Client: My target is a DUF177 domain-containing protein from Prevotella, with this sequence: MGSLEPFKIDLKGLKEGDTELVFHLDDSYFEAIDAPEVQRGELRTDLSIHRVGDFFELNFHTFGTIQVPCDRCLEPMAQAIDTQNKLVVKFGEDYVEDDDLVTVPENEGVVDVSWFVYEFVELSIPFKHAHAPGECDPAMLKLLEAHSTTENANEDDSKDTIDPRWAGLEKIKTTIKE

My starting design is a 72-residue minibinder: NRAELERRYAELMALKAELFVIIVELLYLYRVARYMGDEEARMKFKKQVKKYFRMPRKTLREMEKIEEMLAQ

Folding the sequences together gives this model.
């Protein structure tokens, strides 16, 4: 039994006009899609589908929380999500995606929205996300302050290696400053 | 046959992993551009993110089919 089956929508079976669907995105959803970045969360997606003939306007409203690393301490924090997105789906001969227009084969008549919803969550994440003041782990803050620049004048302890989890942050911080 | 399925699955996993690295990098750049108010960069990176999320999904569907076959 696949946890992503509810996200596969039988468009051919929909009545003309409006249909409302609800999806839940929990840790099992993120595991099932083998998510590239967000691994934990609890969200709800309300999907309104407006059908006219062979055209379907899909309006998504996704809201809830996800776990993301705090910008300051890198420990997990809850990030609120509230985003609205649209797709237009139509029947055709072959499966084609062109920006927000999706063509599905009429003989199948199914669209799988699981990855679209994940994309919408990712696009809504703010650049800055950090714990409230005083809520970060003080030990982690101290460690990150010691390694906040790539041009640290102290060259002592040449064998000191940065944890691989932090290496990308050093490069990114340098790139942003330029 | 089972060996062939496992080999094919590993190849698809490697491709997916490469695409995910690109997606994560583009998402970061999109977020920076949005935060900085650089509208031209924001639109450019958003388009790239959408492109990499919207690449053909046959590969992911094939991986799902292989998983079902191997679970038997």
């Amino acid at each position: 039994m696949g946890s992503l089956e509810p996200f596969k929508i039988d468009l051919k079976g929909l009545k003309e006009g409006d249909t409302e669907l609800v999806f839940h995105l929990d840790d099992s959803y993120f595991e099932a899609i083998d998510a590239p970045e967000v691994q934990r969360g609890e969200l709800r997606t309300d999907l309104s589908i407006h059908r006219v003939g062979d055209f379907f306007e899909l309006n998504f409203h996704t809201f809830g929380t996800i776990q993301v690393p705090c910008d300051r301490c890198l420990e997990p924090m809850a990030q609120a999500i509230d985003t609205q997105n649209k797709l237009v789906v139509k029947f055709g001969e072959d499966y084609v995606e062109d920006d927000d227009l999706v063509t599905v084969p009429e003989n199948e008549g199914v669209v799988d929205v699981s990855w679209f919803v994940y994309e919408f969550v990712e696009l809504s994440i703010p650049f800055k996300h950090a714990h409230a003041p005083g809520e970060c782990d003080p030990a982690m803050l101290k460690l990150l302050e010691a390694h906040s620049t790539t041009e640290n004048a102290n060259e002592d302890d040449s064998k000191d290696t940065i944890d691989p989890r932090w290496a990308g942050l050093e490069k990114i911080k340098t790139t942003i400053k330029e | 046959n089972r060996a062939e399925l496992e080999r094919r699955y590993a190849e698809l996993m490697a491709l997916k992993a490469e695409l995910f690295v690109i997606i994560v990098e583009l998402l970061y750049l999109y977020r920076v551009a949005r935060y900085m108010g650089d509208e031209e960069a924001r639109m450019k990176f958003k388009k790239q993110v959408k492109k990499y999320f919207r690449m053909p999904r046959k590969t992911l569907r094939e991986m799902e089919k292989i998983e079902e076959m191997l679970a038997q």

How does it sit?

Consultant: Every structure and effect on binding here is a computed judgment of a modelled interface, not a measurement. The binder uses two helices. On the first, K16 pairs with target D34, and F20 and V24 rest against target P36. Binder R31 forms salt bridges with target E37 and E122, while binder Y28, V32 and Y35 gather around target F127. On the second, F53 lies against target W115, Y118, E119 and E122, and binder K50, R54 and R57 meet an acidic patch comprising target E97, D99 and D100.

Client: The first step changes binder L to M at position 27 and R to N at position 54. Does that outperform the incumbent, our best design so far?

Consultant: No, it is predicted to underperform badly. In the incumbent, L27 touches target E122 and L123, and R54 pairs with target D100 and E119. The variant cannot be placed reliably, so its contacts are unknown. Short, neutral asparagine cannot form those salt bridges, which may matter, but neither change is isolated.

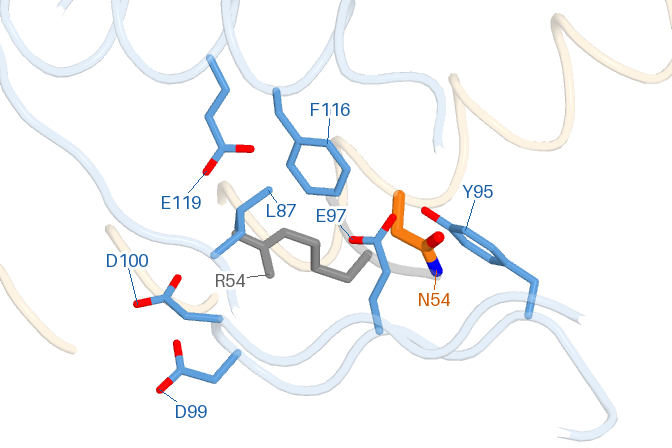
R to N at binder position 54 near target E97, D100 and E119, with the old side chain gray, the new one orange and target residues blue. Only one of the repeated predictions is pictured each time, with dashes for its possible hydrogen bonds; only those that persist from model to model count as bonds in the text.

Client: If we swap F to E at position 20, Y to I at position 28 and R to K at position 61, does the binder hold on differently?

Consultant: Yes, its predicted hold weakens. Binder position 20 keeps target P36 but loses W115, position 28 trades target F127 for R165, and position 61 gives up a faint touch on target Y95. Replacing an aromatic ring with a negative charge near target D34 plausibly contributes.

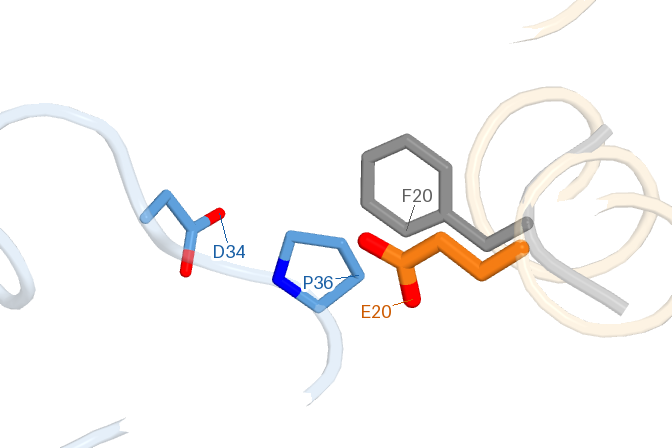
F to E at position 20 near target D34 and P36, with the old binder overlaid on the new pose.

Client: Do R to L at position 31, Y to F at position 35 and F to Y at position 53 leave binding unchanged?

Consultant: No, predicted binding drops sharply, and no dependable arrangement emerges. Leucine cannot reproduce R31's salt bridges to target E37 and E122. The other changes remove a hydroxyl beside target F127 and K128 and add one against the target helix bearing W115, so the blame may be shared.

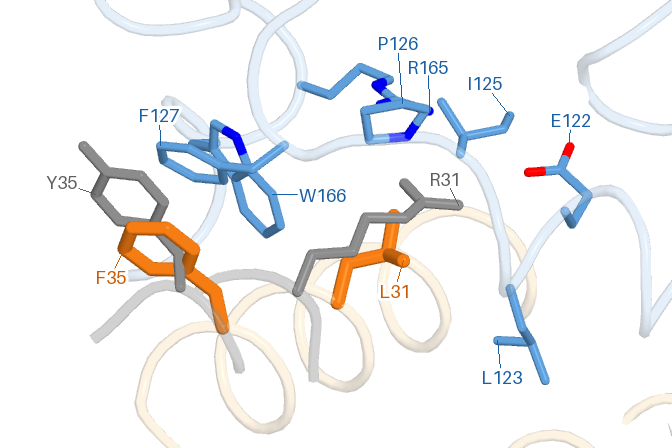
R to L at position 31 and Y to F at position 35, near target E122, I125 and F127.

Client: Do K to D at position 16, R to L at position 31 and R to K at position 54 make a better binder?

Consultant: No, a far worse one in the prediction, too uncertain in placement to show contacts. Besides losing R31, it reverses the charge that faces target D34. Lysine at position 54 stays positive, though it offers the acidic patch less reach and hydrogen bonding than arginine.

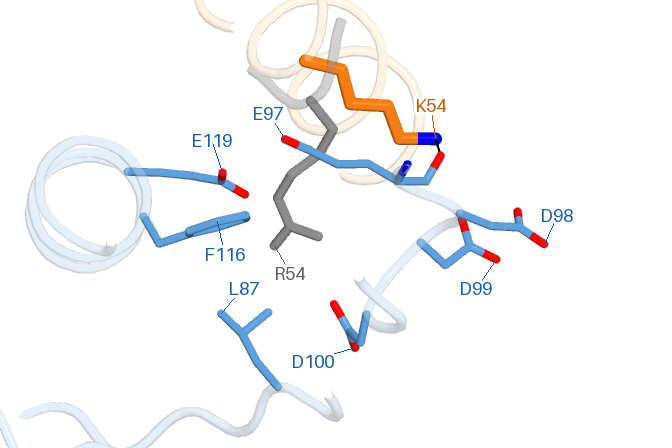
R to K at position 54, near target E97, D99, D100 and E119.

Client: Do K to R at position 50 and K to Q at position 65 push affinity up or down?

Consultant: Up, by prediction, and both enter the incumbent. Binder K50 pairs with target D99 and D100. Arginine keeps the D100 bridge, adds one to target E119, hydrogen-bonds to the D99 backbone and leans on target F116. Its broad charged tip seems suited to clustered acids. Position 65 has no lasting contact either way, making R50 the likelier, though unproven, cause.

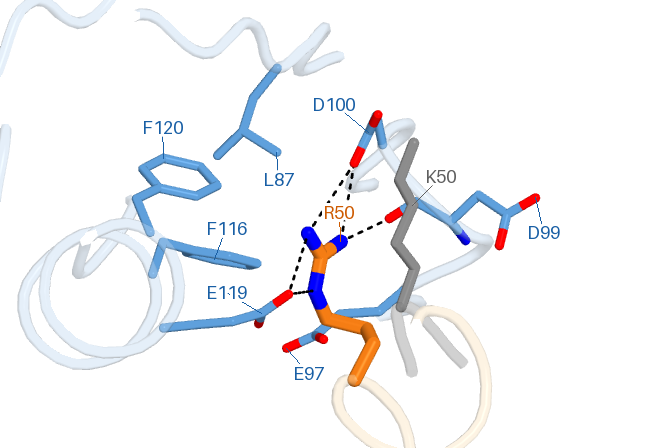
K to R at position 50, near target D99, D100, F116 and E119.

Client: Before I order I to V at position 22 with L to I at position 60, do they hurt binding?

Consultant: No, they are predicted to be essentially neutral, so the incumbent stays. Binder V22 picks up target L169 and I172, while position 60 rests against target D34 with either residue. Both changes preserve hydrophobic character, and the added packing brings no evident benefit.

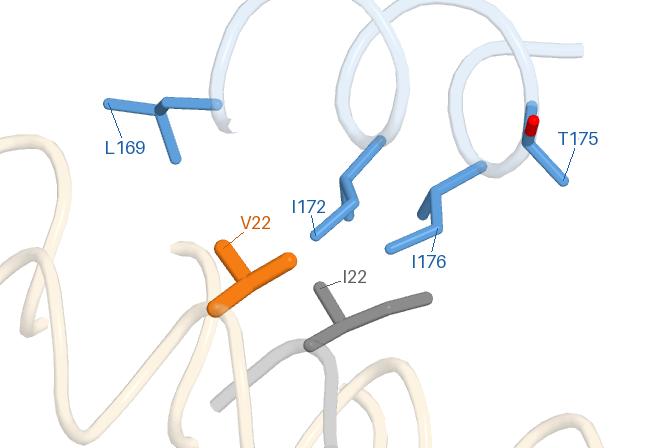
I to V at position 22, near target L169 and I172.

Client: Is it correct that I to H at position 23 with R to M at position 57 outperforms the incumbent?

Consultant: No, it is expected to fall far short. Binder H23 packs closer to target P36 and hydrogen-bonds to target E122, but binder R31 loses its bridge to that glutamate. M57 keeps target W115 while forfeiting the bridge to target E97. The new hydrogen bond may be poor compensation for the lost charge pairs.

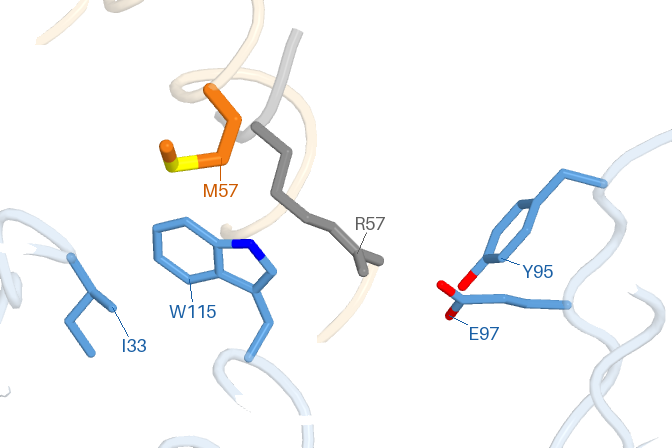
R to M at position 57, near target E97 and W115.

Client: With K to L at position 16 and E to D at position 25, does the grip differ?

Consultant: Yes, the modelled grip loosens. Leucine loses K16's salt bridge to target D34. Binder E25 lies against target I172, whereas the shorter aspartate only grazes target G168. Either loss could be responsible.

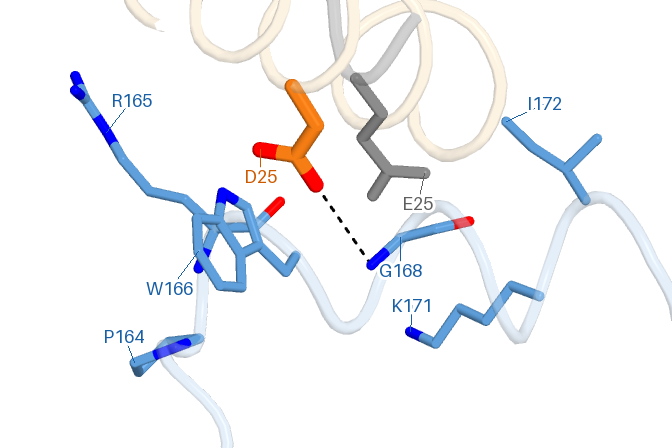
E to D at position 25, near target G168 and I172.

Client: Is binding unchanged by L to I at position 29 and R to L at position 31?

Consultant: No, computed binding falls steeply, leaving no trustworthy pose. Binder L29 only brushes target R165 and L169, while R31 bridges target E37 and E122 and lies along target I125 and F127. Every variant carrying L31 has fared this way, which points to the missing arginine, although other changes always accompany it.

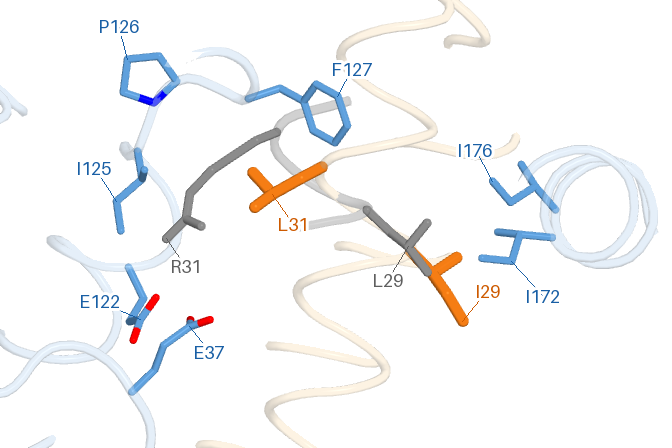
R to L at position 31 and L to I at position 29, with target E37, E122, F127 and I172.

Client: Would F to L at position 20 and R to H at position 31 improve the binder?

Consultant: No, it is predicted to be much worse. Binder H31 hydrogen-bonds to the target backbone at E122 and I125 and still touches F127, but the salt bridges vanish. Binder L20 keeps target P36 and loses D34. Histidine is short and mostly uncharged, suggesting that polarity alone is insufficient at position 31.

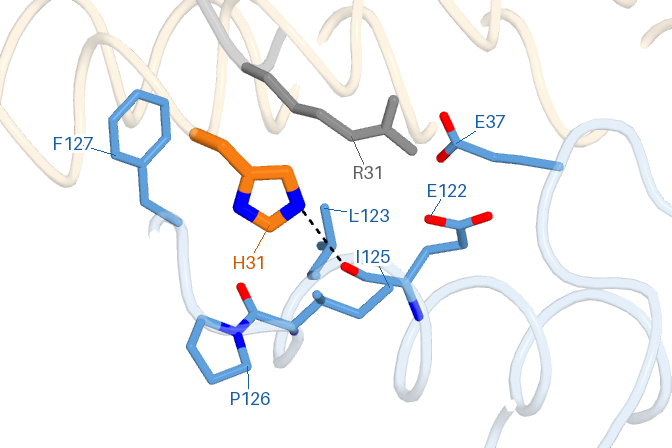
R to H at position 31, near target E37, E122, I125 and F127.

Client: Which way do V to A at position 24 and Y to W at position 35 move affinity?

Consultant: Down, by a large predicted margin. Alanine no longer reaches target P36 and E37 as valine does. Tryptophan still covers target F127 and K128 but loses the incumbent tyrosine's hydrogen bond to K128. Both the gap in packing and the missing hydroxyl may count.

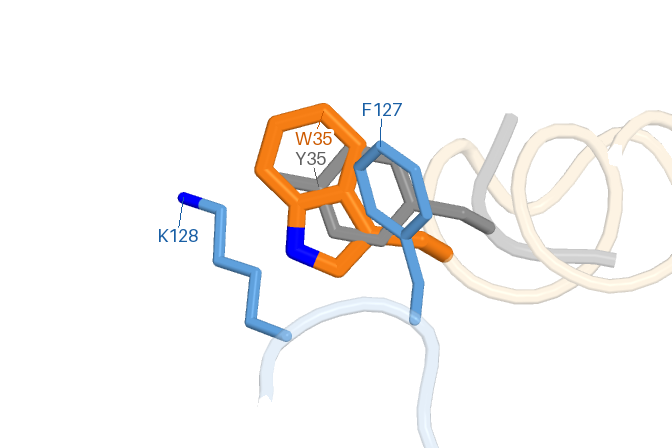
Y to W at position 35, beside target F127 and K128.

Client: Before I order L to N at position 29, P to L at position 56 and R to Y at position 61, does binding suffer?

Consultant: No, they are predicted to help, and all join the incumbent. Binder N29 settles against target W166, replacing faint contacts with R165 and L169. Binder L56 packs against target W115, which proline only skims, and position 61 has no stable partner before or after. Removing proline may also steady the second helix, but no single change can take the credit.

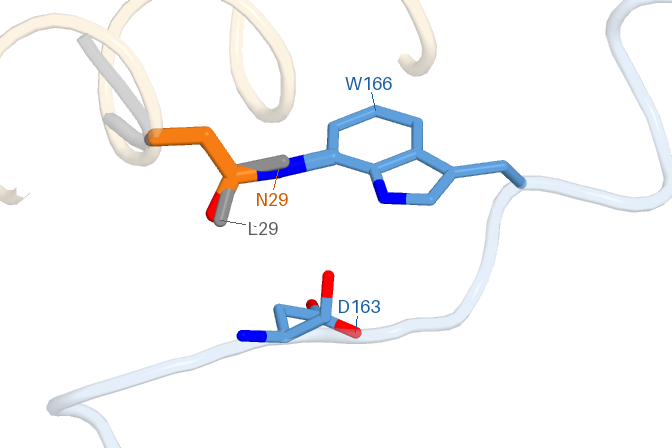
L to N at position 29 near target D163 and W166, with the old binder overlaid on the new pose.

Client: Is it fair to say E to T at position 25 with N to L at position 29 beats the incumbent?

Consultant: No, predicted performance is on par, so neither is kept. The binder shifts, with both positions leaving target W166: T25 meets target I172 and L29 meets target I176. Restoring leucine without evident cost suggests N29 is not essential to the previous gain.

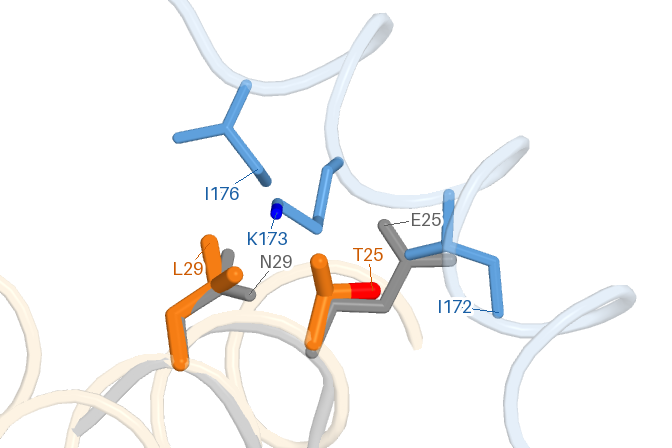
E to T at position 25 and N to L at position 29 near target I172 and I176, with the old binder overlaid on the new pose.

Client: If we swap L to I at position 26 and M to V at position 55, does it hold differently?

Consultant: Not really; the computed hold is similar and the incumbent stands. The binder moves, and these positions lose their contacts with target W166 and I176, respectively. That packing appears dispensable.

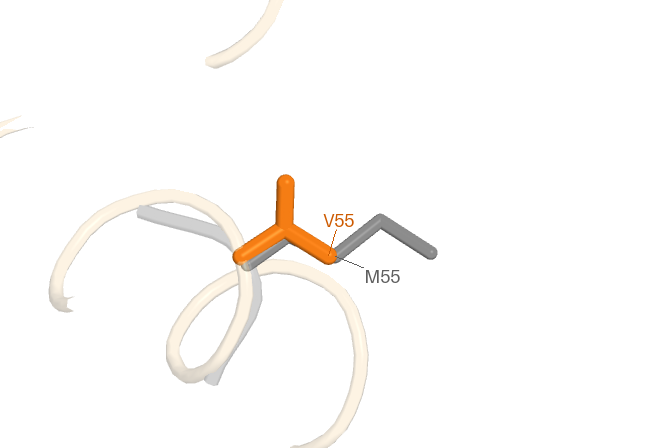
M to V at position 55, with the old binder overlaid on the new pose and no target residue near enough to draw.

Client: Do E to I at position 6 and Y to F at position 30 leave binding as it is?

Consultant: No, predicted binding goes up, and this becomes the incumbent. Binder position 6 has no steady partner either way, and position 30 touches target L123 with or without its hydroxyl. Phenylalanine may suit that nonpolar neighbor, but the contacts do not explain the gain; binder R50 even loses its bridge to target E119.

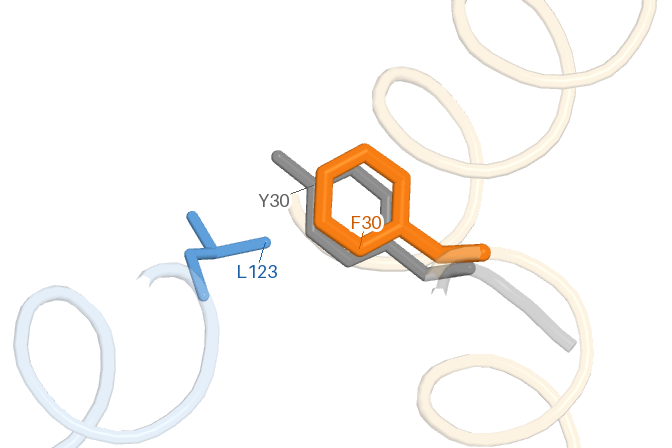
Y to F at position 30, beside target L123.

Client: Do F to L at position 20 and M to K at position 69 make it a better binder?

Consultant: No, it is predicted to be no different, and neither carries forward. In a shifted pose, binder L20 keeps target P36 and W115 but loses A35, while position 69 remains unengaged. Leucine seems adequate here, which casts more suspicion on H31 in their earlier pairing.

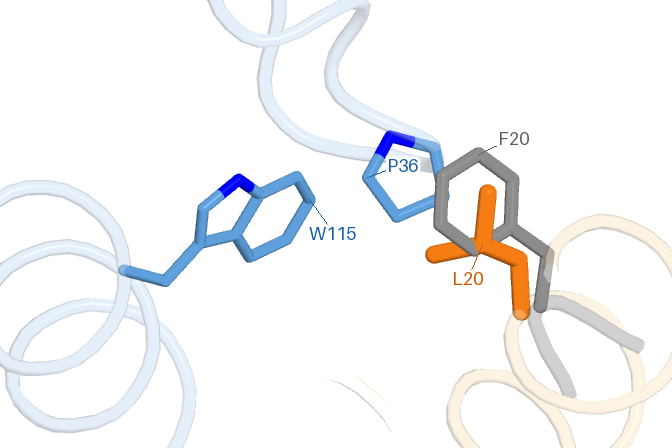
F to L at position 20 near target P36 and W115, with the old binder overlaid on the new pose.

Client: In your view, do Y to S at position 28 and L to K at position 60 raise or lower affinity?

Consultant: They lower predicted affinity. Small serine loses the tyrosine's packing against target F127. Binder K60 keeps target W115 and gains a salt bridge to D34 and a hydrogen bond to the I33 backbone, yet the pose shifts and binder F20 leaves W115. Lost aromatic packing may outweigh the new polar contacts.

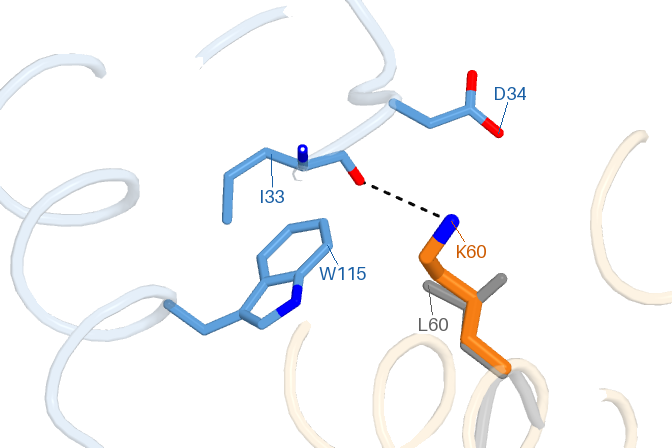
L to K at position 60 near target I33, D34 and W115, with the old binder overlaid on the new pose.

Client: Before I to G at position 22 and L to M at position 60 go on the order sheet, do they hurt?

Consultant: No, the expected effect is neutral, and the incumbent remains. Glycine only skims target L169 and I172, where isoleucine packs, while methionine takes over leucine's contact with target W115. Again, packing near the target's C-terminus seems to matter little.

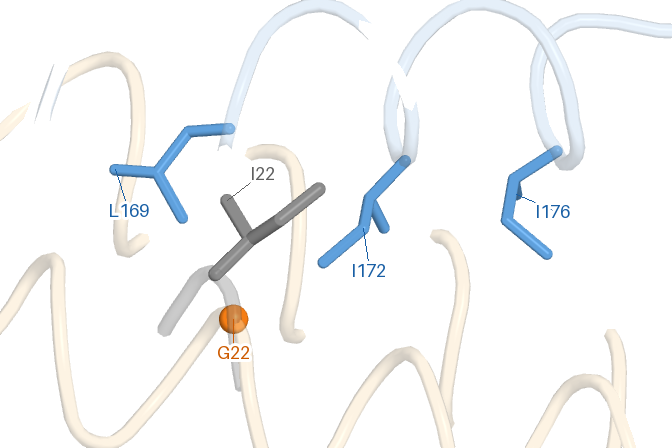
I to G at position 22, near target L169, I172 and I176.

Client: Which design is best overall?

Consultant: The one carrying I6, N29, F30, R50, L56, Y61 and Q65. It is predicted to bind far better than the start, with a confidently modelled interface: NRAELIRRYAELMALKAELFVIIVELLYNFRVARYMGDEEARMKFKKQVRKYFRMLRKTLYEMEQIEEMLAQ

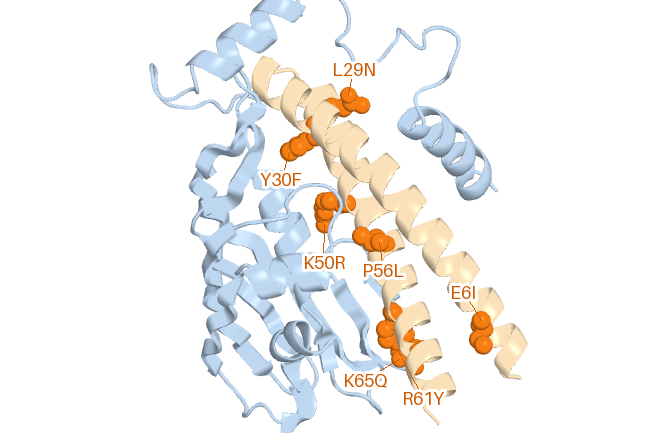
The final complex, with the target pale blue, the binder pale orange and side chains that differ from the start as orange spheres.

Client: So what does this target want from a binder?

Consultant: The predictions favor positive side chains facing its acids, surrounded by hydrophobic packing, though changes made together leave individual roles inferred. The strongest case is for arginine at binder position 31, reaching target E37 and E122. Arginines at binder positions 50, 54 and 57 suit target E97, D99, D100 and E119.

For packing, they favor binder Y28 and Y35 around target F127, V24 against target P36, and F30 against target L123. Target W115 suits sizeable hydrophobic residues at binder positions 20, 53, 56 and 60, with some latitude at 20 and 60. Binder positions 22, 26 and 55 look tolerant. The predictions argue against removing the positive charges that pair with target acids, shrinking binder positions 24 or 28, or placing a negative charge near target D34.